The target is adenosylmethionine decarboxylase from Chloroflexota.

Target sequence: MHLVIDGHDCDTKILQNQKLITTFLEELPNKIGMSKLMSPKVNKYAAKNEEDWGISGFVIIAESHISVHTFPARKYINIDVFSCKNFNVKEIISEVKKYFKLKNVKYWKINRGINTISTNNSNQSLE

Starting nanobody, numbered sequentially along the chain: QVQLQESGGGLVQAGGSLRLSCAASGNLSSILRVGWYRQAPGKEREFVAAIFDDGITNYADSVKGRFTISRDNAKNTVYLQMNSLKPEDTAVYYCASGAGDYWGQGTQVTVSS

Computed backbone of the complex, before any changes:
Amino acid sequence: MHLVIDGHDCDTKILQNQKLITTFLEELPNKIGMSKLMSPKVNKYAAKNEEDWGISGFVIIAESHISVHTFPARKYINIDVFSCKNFNVKEIISEVKKYFKLKNVKYWKINRGINTISTNNSNQSLE
Amino acid sequence: QVQLQESGGGLVQAGGSLRLSCAASGNLSSILRVGWYRQAPGKEREFVAAIFDDGITNYADSVKGRFTISRDNAKNTVYLQMNSLKPEDTAVYYCASGAGDYWGQGTQVTVSS
């Protein structure tokens, strides 16, 4: 199951908080019943384009991953949660909103991997 | 809470140099990114240069190779060294923290031919 999440109109100070992003990647795997294979890697990023800078991080979990990319100048965050296991989409969205204080969230669920027939959930967007 | 104040602007002949300072009232080391922007009369504000807390820098193509941004956390100050100045560099220069969270009041740079 692959959950892709976009946050818009974000608080720019939260999107610049490297400690918060690291804590999120440290803690989320356990909350979804998955083991980390590594400590999170979190780096600053600055593209040639002035608007495209921020913090990027990921953590590998079993045969999958969780990733975060922030774009403070765009007030934008994206988060990927990919797992070979099923997970509670509502719970993950709730945790993501809580960590990053998100109010404008859109997400999509993509059925992937070994258990492709087990999910009946459609993509959902929240205001 | 951080207040930013620019200084070091003035009048300079084309080909000359000028160093701008951006003094932070708070702890500069807690600010991820500081940027310099400029606005000429009748034009939109444009990006000039930025520096991150770990020393990563970005420059607009129009100033690359001529301008150098630097950061001194001990002095709570970000600098913009401007070399080989052109009349087109004439503008009010602003420093800003983060994604435009805080802005200075601006300092005038005038390059005469």

All structures and effects described here come from computation, not from experiment.

## Step 1: F52→Y

F52→Y, in CDR2, classifies as strongly affinity-reducing in the prediction. The parent (the best design so far) rests F52 against the target's A46 and W53, while the variant cannot be placed reliably. Tyrosine adds only a hydroxyl, which suggests little room for a polar tip on this ring.

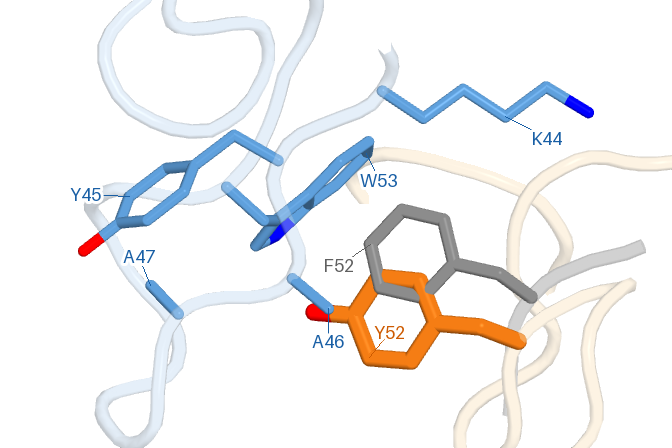
F52→Y near the target's K44, A46 and W53, with the old side chain in gray, the new one in orange and target residues in blue. In every panel, a dashed line is a polar contact in that particular model; the text counts only contacts that most of the models share.

## Step 2: L32→D and I56→K

Here L32→D in CDR1 and I56→K in CDR2 sharply lower predicted binding. L32 lies against the target's Q16, K44 and W53, whereas I56 has no lasting contact. No dependable binding mode emerges. Putting a charge beside the target's tryptophan is a plausible cost, but the edits cannot be separated.

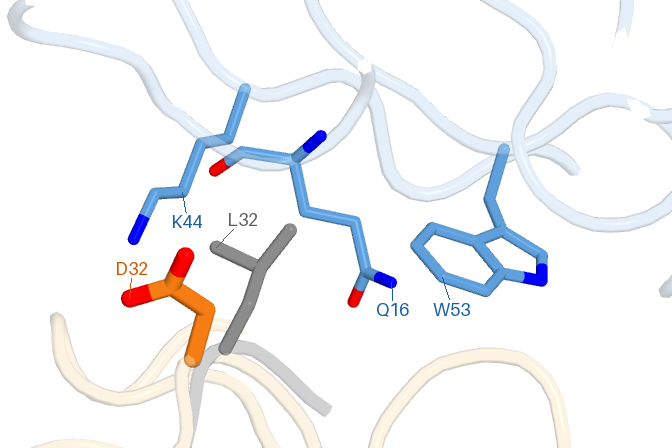
L32→D beside the target's Q16, K44 and W53.

## Step 3: D101→N and Y102→W

D101→N with Y102→W, both in CDR3, versus the parent: a large predicted advantage to the parent. D101 hydrogen-bonds to the target's T12 and Q16, and Y102 to its K13. The edits remove a negative charge and a hydroxyl, so either could disturb these bonds, though the variant's placement is too uncertain to tell.

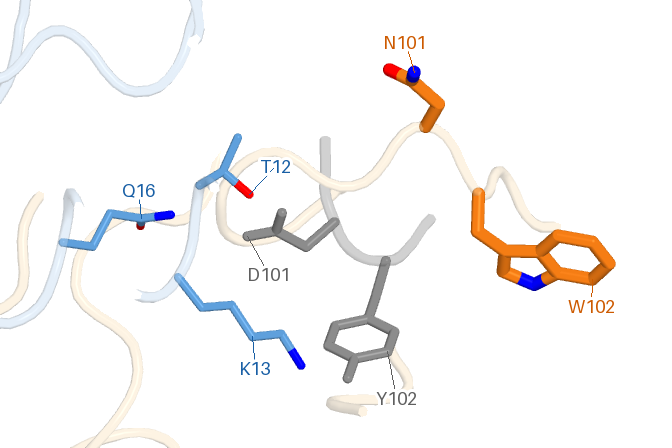
D101→N and Y102→W laid onto the parent's pose, with the target's T12, K13 and Q16.

## Step 4: L32→P

L32→P is predicted to be affinity-reducing. Leucine reaches the target's Q16, K44 and W53; with proline, the complex is no longer well defined. Proline is nonpolar too, but its short reach and constrained backbone probably make it a poor stand-in.

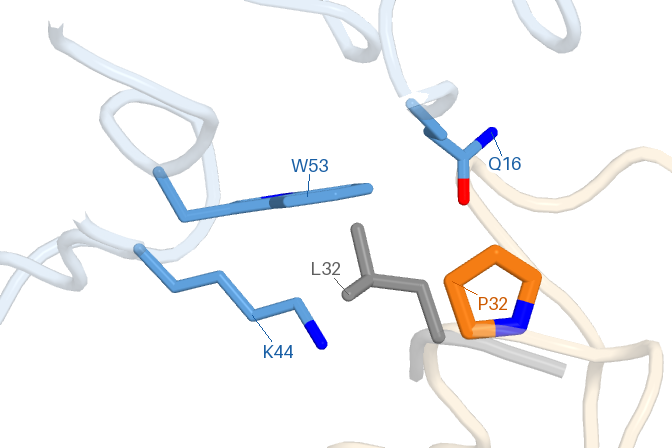
L32→P with the target's Q16, K44 and W53.

## Step 5: R33→V

Here R33→V, in CDR1, greatly lowers modelled binding. Arginine does double duty, forming a salt bridge with the target's E50 while lying against its W53. Valine has neither the charge nor the length, which likely explains why the variant finds no convincing fit.

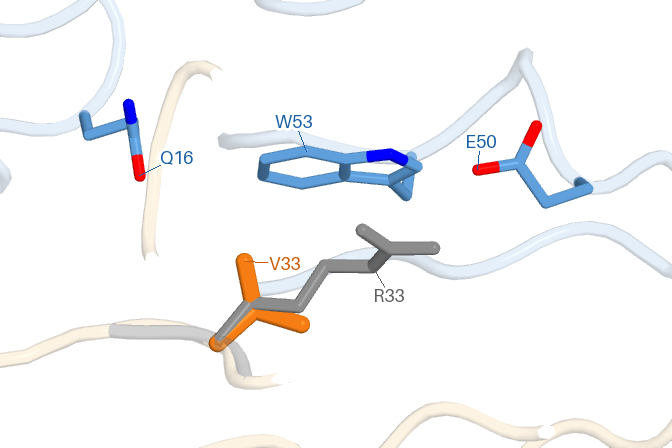
R33→V overlaid on the parent's pose, near the target's Q16, E50 and W53.

## Step 6: D53→K

D53→K, in CDR2, versus the parent: predicted binding favors the parent by a wide margin. The binder's D53 forms a salt bridge with the target's K44. Lysine would turn that attraction into repulsion, a reasonable explanation for the variant's uncertain placement.

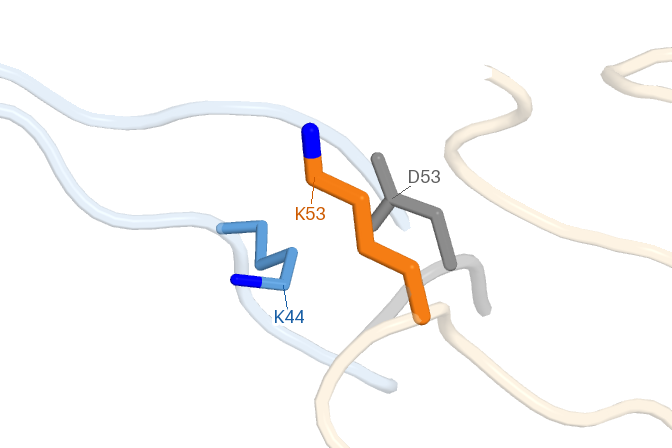
D53→K facing the target's K44.

## Step 7: F52→M, G98→L and Y102→W

F52→M, with G98→L and Y102→W in CDR3, is computed to be strongly affinity-reducing. The edits replace the ring against the target's A46 and W53, add bulk where glycine only grazes its Q16 and W53, and remove the hydroxyl available to its K13. Without a trustworthy structure, no single cause stands out.

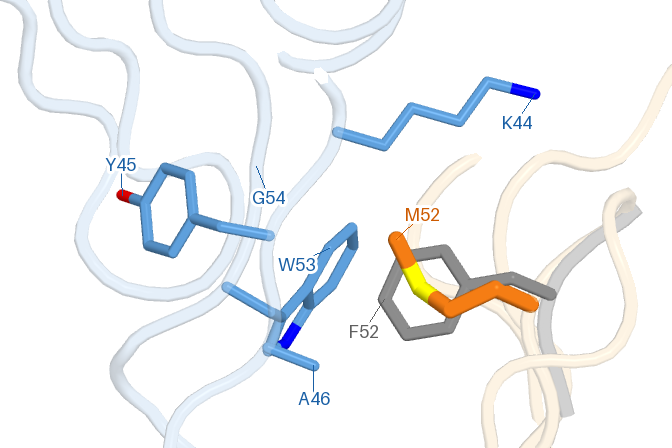
F52→M near the target's K44, A46 and W53.

## Step 8: A99→S

Here A99→S, in CDR3, lowers predicted binding steeply. The alanine nestles among the target's T12, W53 and P72, and the serine variant has no reliable fit. Serine is scarcely larger, so the likely problem is a hydroxyl in a snug, largely nonpolar spot.

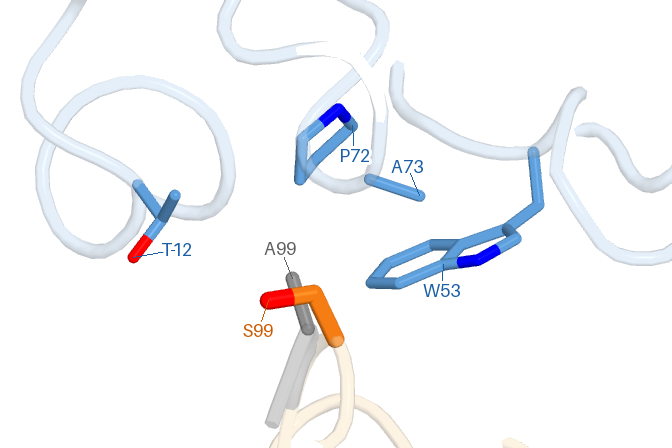
A99→S among the target's T12, W53, P72 and A73.

## Step 9: L32→A, F52→K and G98→D

L32→A, F52→K and G98→D versus the parent: the parent is far ahead in modelled binding. All three positions border the target's W53, and the variant's position on the target is unresolved. Trimming the leucine and introducing charges could each spoil the packing around that ring.

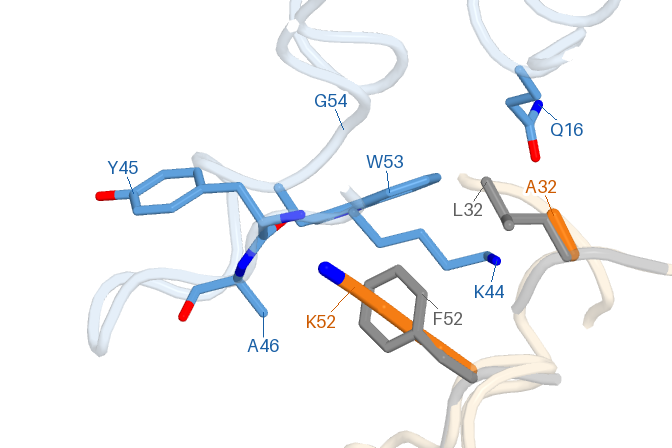
L32→A and F52→K laid onto the parent's pose, with the target's Q16, K44, A46 and W53.

## Step 10: L32→Q and F52→G

L32→Q with F52→G classifies as affinity-reducing in the model. Glutamine makes the side chain against the target's Q16, K44 and W53 polar, and glycine removes the ring against its A46 and W53. No clear binding mode remains, perhaps because so much hydrophobic contact goes at once.

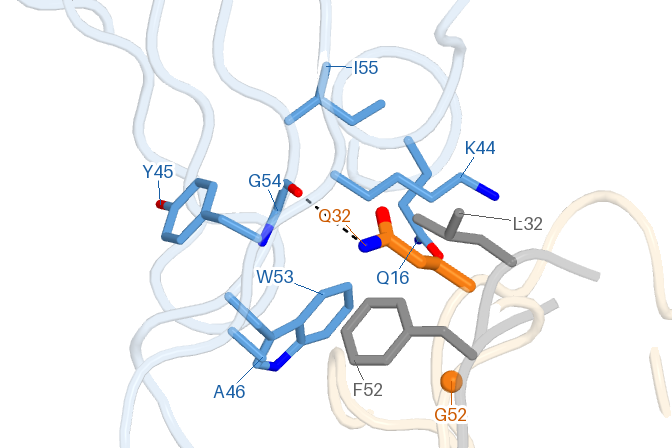
L32→Q and F52→G around the target's Q16, K44, A46 and W53.

## Step 11: D101→E

Here D101→E raises predicted binding. Glutamate keeps the hydrogen bonds to the target's T12 and Q16 and also packs against its K13. Elsewhere, the binder's D54 gains a salt bridge with the target's K44. The extra methylene seems to add reach without giving up the carboxylate. This variant becomes the parent.

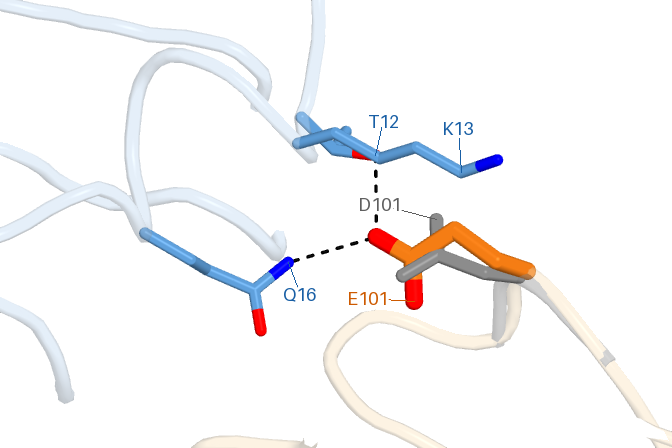
D101→E beside the target's T12, K13 and Q16.

## Step 12: R33→P

R33→P versus the parent: a large advantage to the parent in computed binding. As with valine, the side chain can no longer bridge to the target's E50 or stretch along its W53, and the complex is poorly defined. Proline may also distort CDR1.

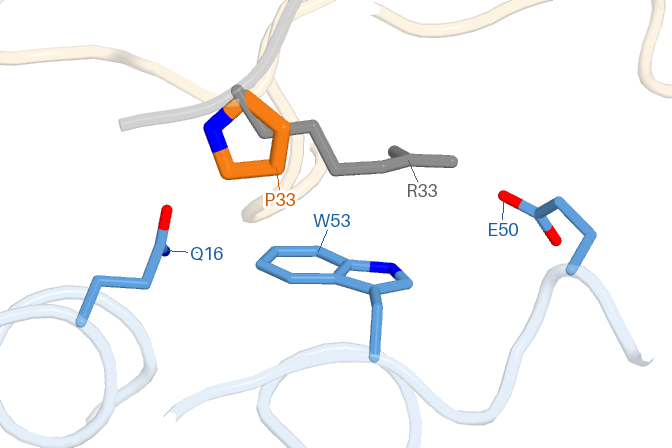
R33→P overlaid on the parent's pose, near the target's Q16, E50 and W53.

## Step 13: A99→K

A99→K is predicted to be strongly affinity-reducing. A long, charged side chain replaces the methyl tucked against the target's T12, W53 and P72, and no credible fit results. Together with serine, this suggests a site suited to something small and nonpolar.

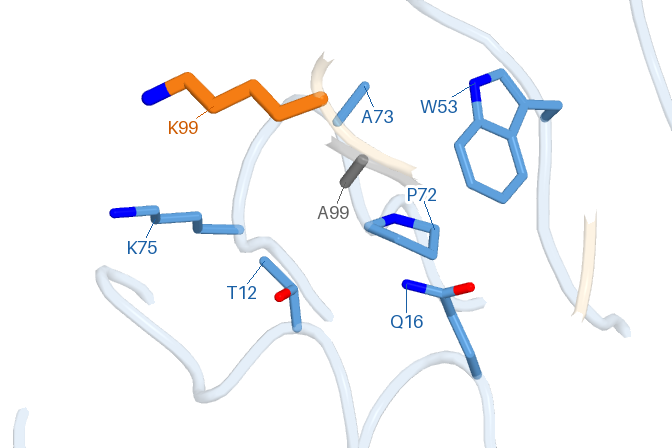
A99→K with the target's T12, W53, P72 and K75.

## Step 14: L32→F, F52→W and E101→D

Here L32→F, F52→W and E101→D markedly lower modelled binding. In this parent, L32 touches the target's Q16, K44 and I55, and F52 its K44, A46 and W53. The variant cannot be positioned with confidence. Returning to aspartate undoes the gain of step 11, and the larger rings may add crowding.

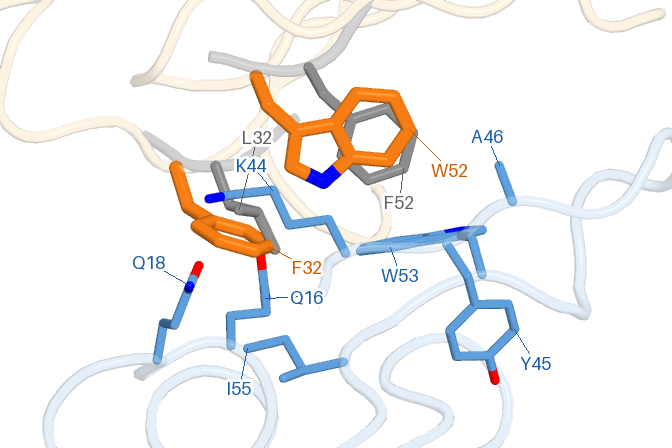
L32→F and F52→W near the target's Q16, K44, A46, W53 and I55.

## Step 15: D54→Y and I56→V

D54→Y with I56→V, both in CDR2, versus the parent: predicted advantage to the variant. Tyrosine gives up the salt bridge to the target's K44 but still packs against it, and hydrogen-bonds to the backbone of its A46. V56 brushes that alanine, where isoleucine had no lasting contact.

Meanwhile, the binder's framework residue Y37 stops packing on the target's E50, and the binder's N58 loses its hydrogen bond to the target's A47 backbone. The new contacts apparently outweigh these losses, though neither edit is tested alone. Both carry forward.

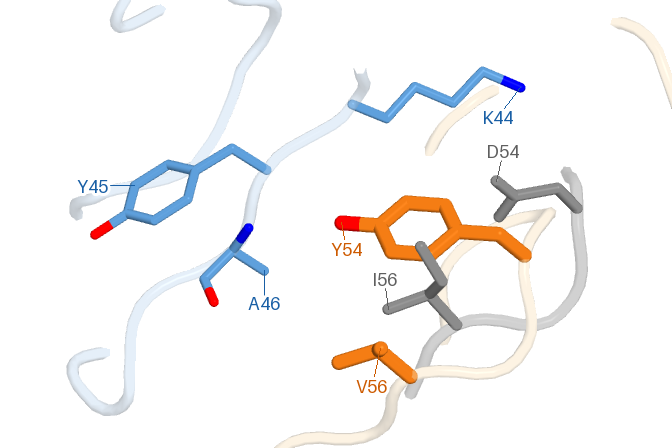
D54→Y and I56→V along the target's K44, Y45 and A46.

## Step 16: N58→L

N58→L, in CDR2, comes out roughly affinity-neutral in the prediction. Asparagine only skims the target's A47 and K48, whereas leucine packs along its K48, N49 and E50. However, the binder's Y37 loses its hydrogen bond to that glutamate, and its Y102 stops packing on the target's K13. Gains and losses seem to cancel, and the parent stays.

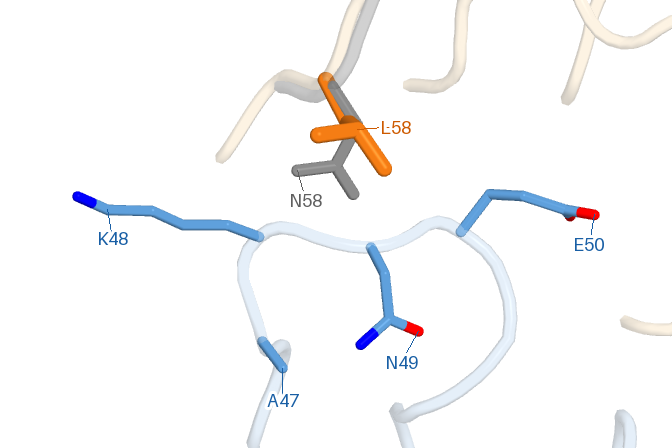
N58→L against the target's A47, K48, N49 and E50.

## Step 17: D53→T, N58→D and G98→W

Here D53→T, N58→D and G98→W lower predicted binding substantially. The nanobody moves to a different pose. Its T53 has no stable contact, so the salt bridge from this position to the target's K44 is gone. D58 pairs with the target's K31 and K98 but sits near the like-charged E95, while the binder's W98 rests on the target's K19 and T22. New salt bridges apparently do not make up for leaving the original arrangement.

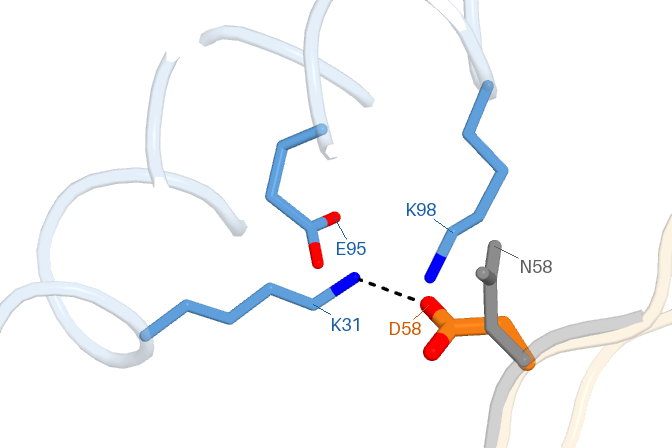
N58→D with the parent laid onto the new pose, beside the target's K31, E95 and K98.

## Step 18: Y54→F, N58→H and Y102→G

Y54→F, N58→H and Y102→G versus the parent: the variant has the advantage in predicted binding. F54 trades tyrosine's backbone hydrogen bond for packing along the target's K44, Y45 and A46, and the binder's V56 now settles against that alanine. H58 hydrogen-bonds to the target's A47 backbone and packs on its E50.

G102 gives up tyrosine's contact with the target's K13, and the binder's Y37 loses its hydrogen bond to the target's E50. A closer CDR2 fit may explain the gain, but the credit belongs to the set. All three edits carry forward.

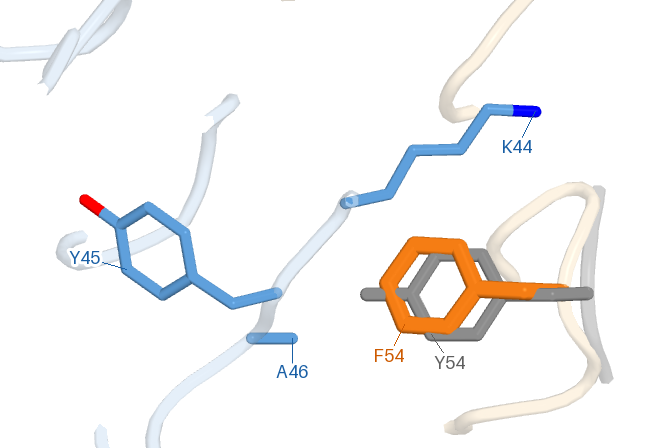
Y54→F along the target's K44, Y45 and A46.

## Step 19: R33→Y, D53→L and H58→F

R33→Y, D53→L and H58→F together are computed to be strongly affinity-reducing. They remove the groups that form salt bridges with the target's E50 and K44 and the hydrogen bond to its A47 backbone. The variant has no dependable placement, suggesting that added hydrophobic surface cannot replace this set of polar contacts.

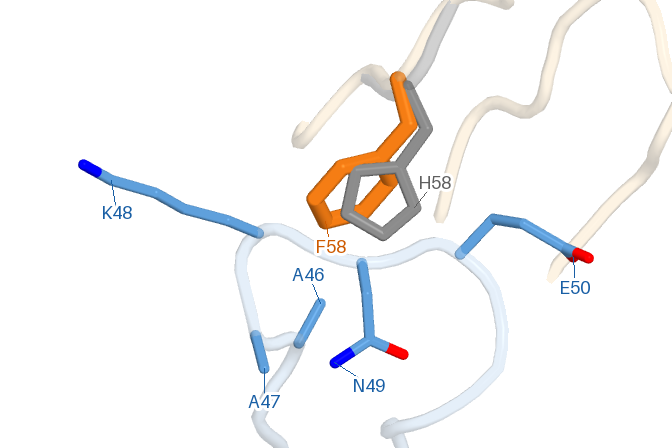
H58→F overlaid on the parent's pose, by the target's A47, K48, N49 and E50.

## The resulting design

The best design is the one from step 18, carrying D54→F, I56→V, N58→H, D101→E and Y102→G relative to the start. Its predicted binding is far better, and its interface is modelled with confidence.

Final sequence: QVQLQESGGGLVQAGGSLRLSCAASGNLSSILRVGWYRQAPGKEREFVAAIFDFGVTHYADSVKGRFTISRDNAKNTVYLQMNSLKPEDTAVYYCASGAGEGWGQGTQVTVSS

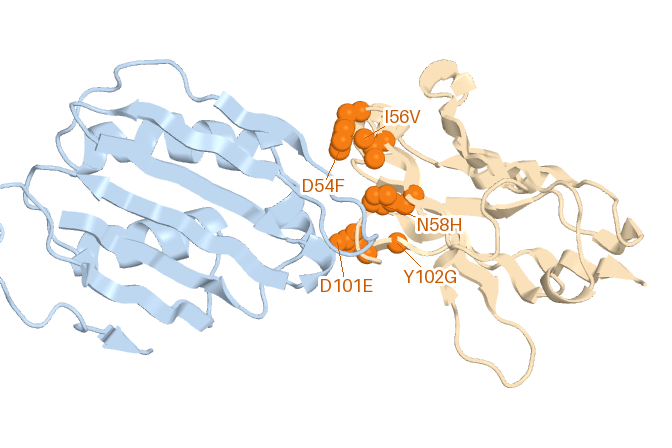
The whole final complex, with the target pale blue, the binder pale orange and side chains that differ from the start as orange spheres.

## What this target wants

The predictions favor surrounding the target's W53 with the binder's L32, R33, F52 and A99: a medium aliphatic chain, a long cation, a plain aromatic ring and a methyl group. They also favor keeping the salt bridges from the binder's R33 to the target's E50 and from the binder's D53 to the target's K44. Framework F47 packs on the target's E50 too, but was never varied.

At binder position 101, glutamate is preferred to aspartate for engaging the target's T12, K13 and Q16. Along the target's K44 to E50 stretch, the models favor an aromatic ring at binder position 54, valine at 56 and histidine at 58, although these arrived in combinations. The tyrosine at 102 appears dispensable in that setting.

The predictions argue against polar replacements at binder positions 52 and 99, proline at 32 or 33, short uncharged residues at 33, and a positive charge at 53. Replacing the binder's G98 also fares badly, though only ever alongside other edits.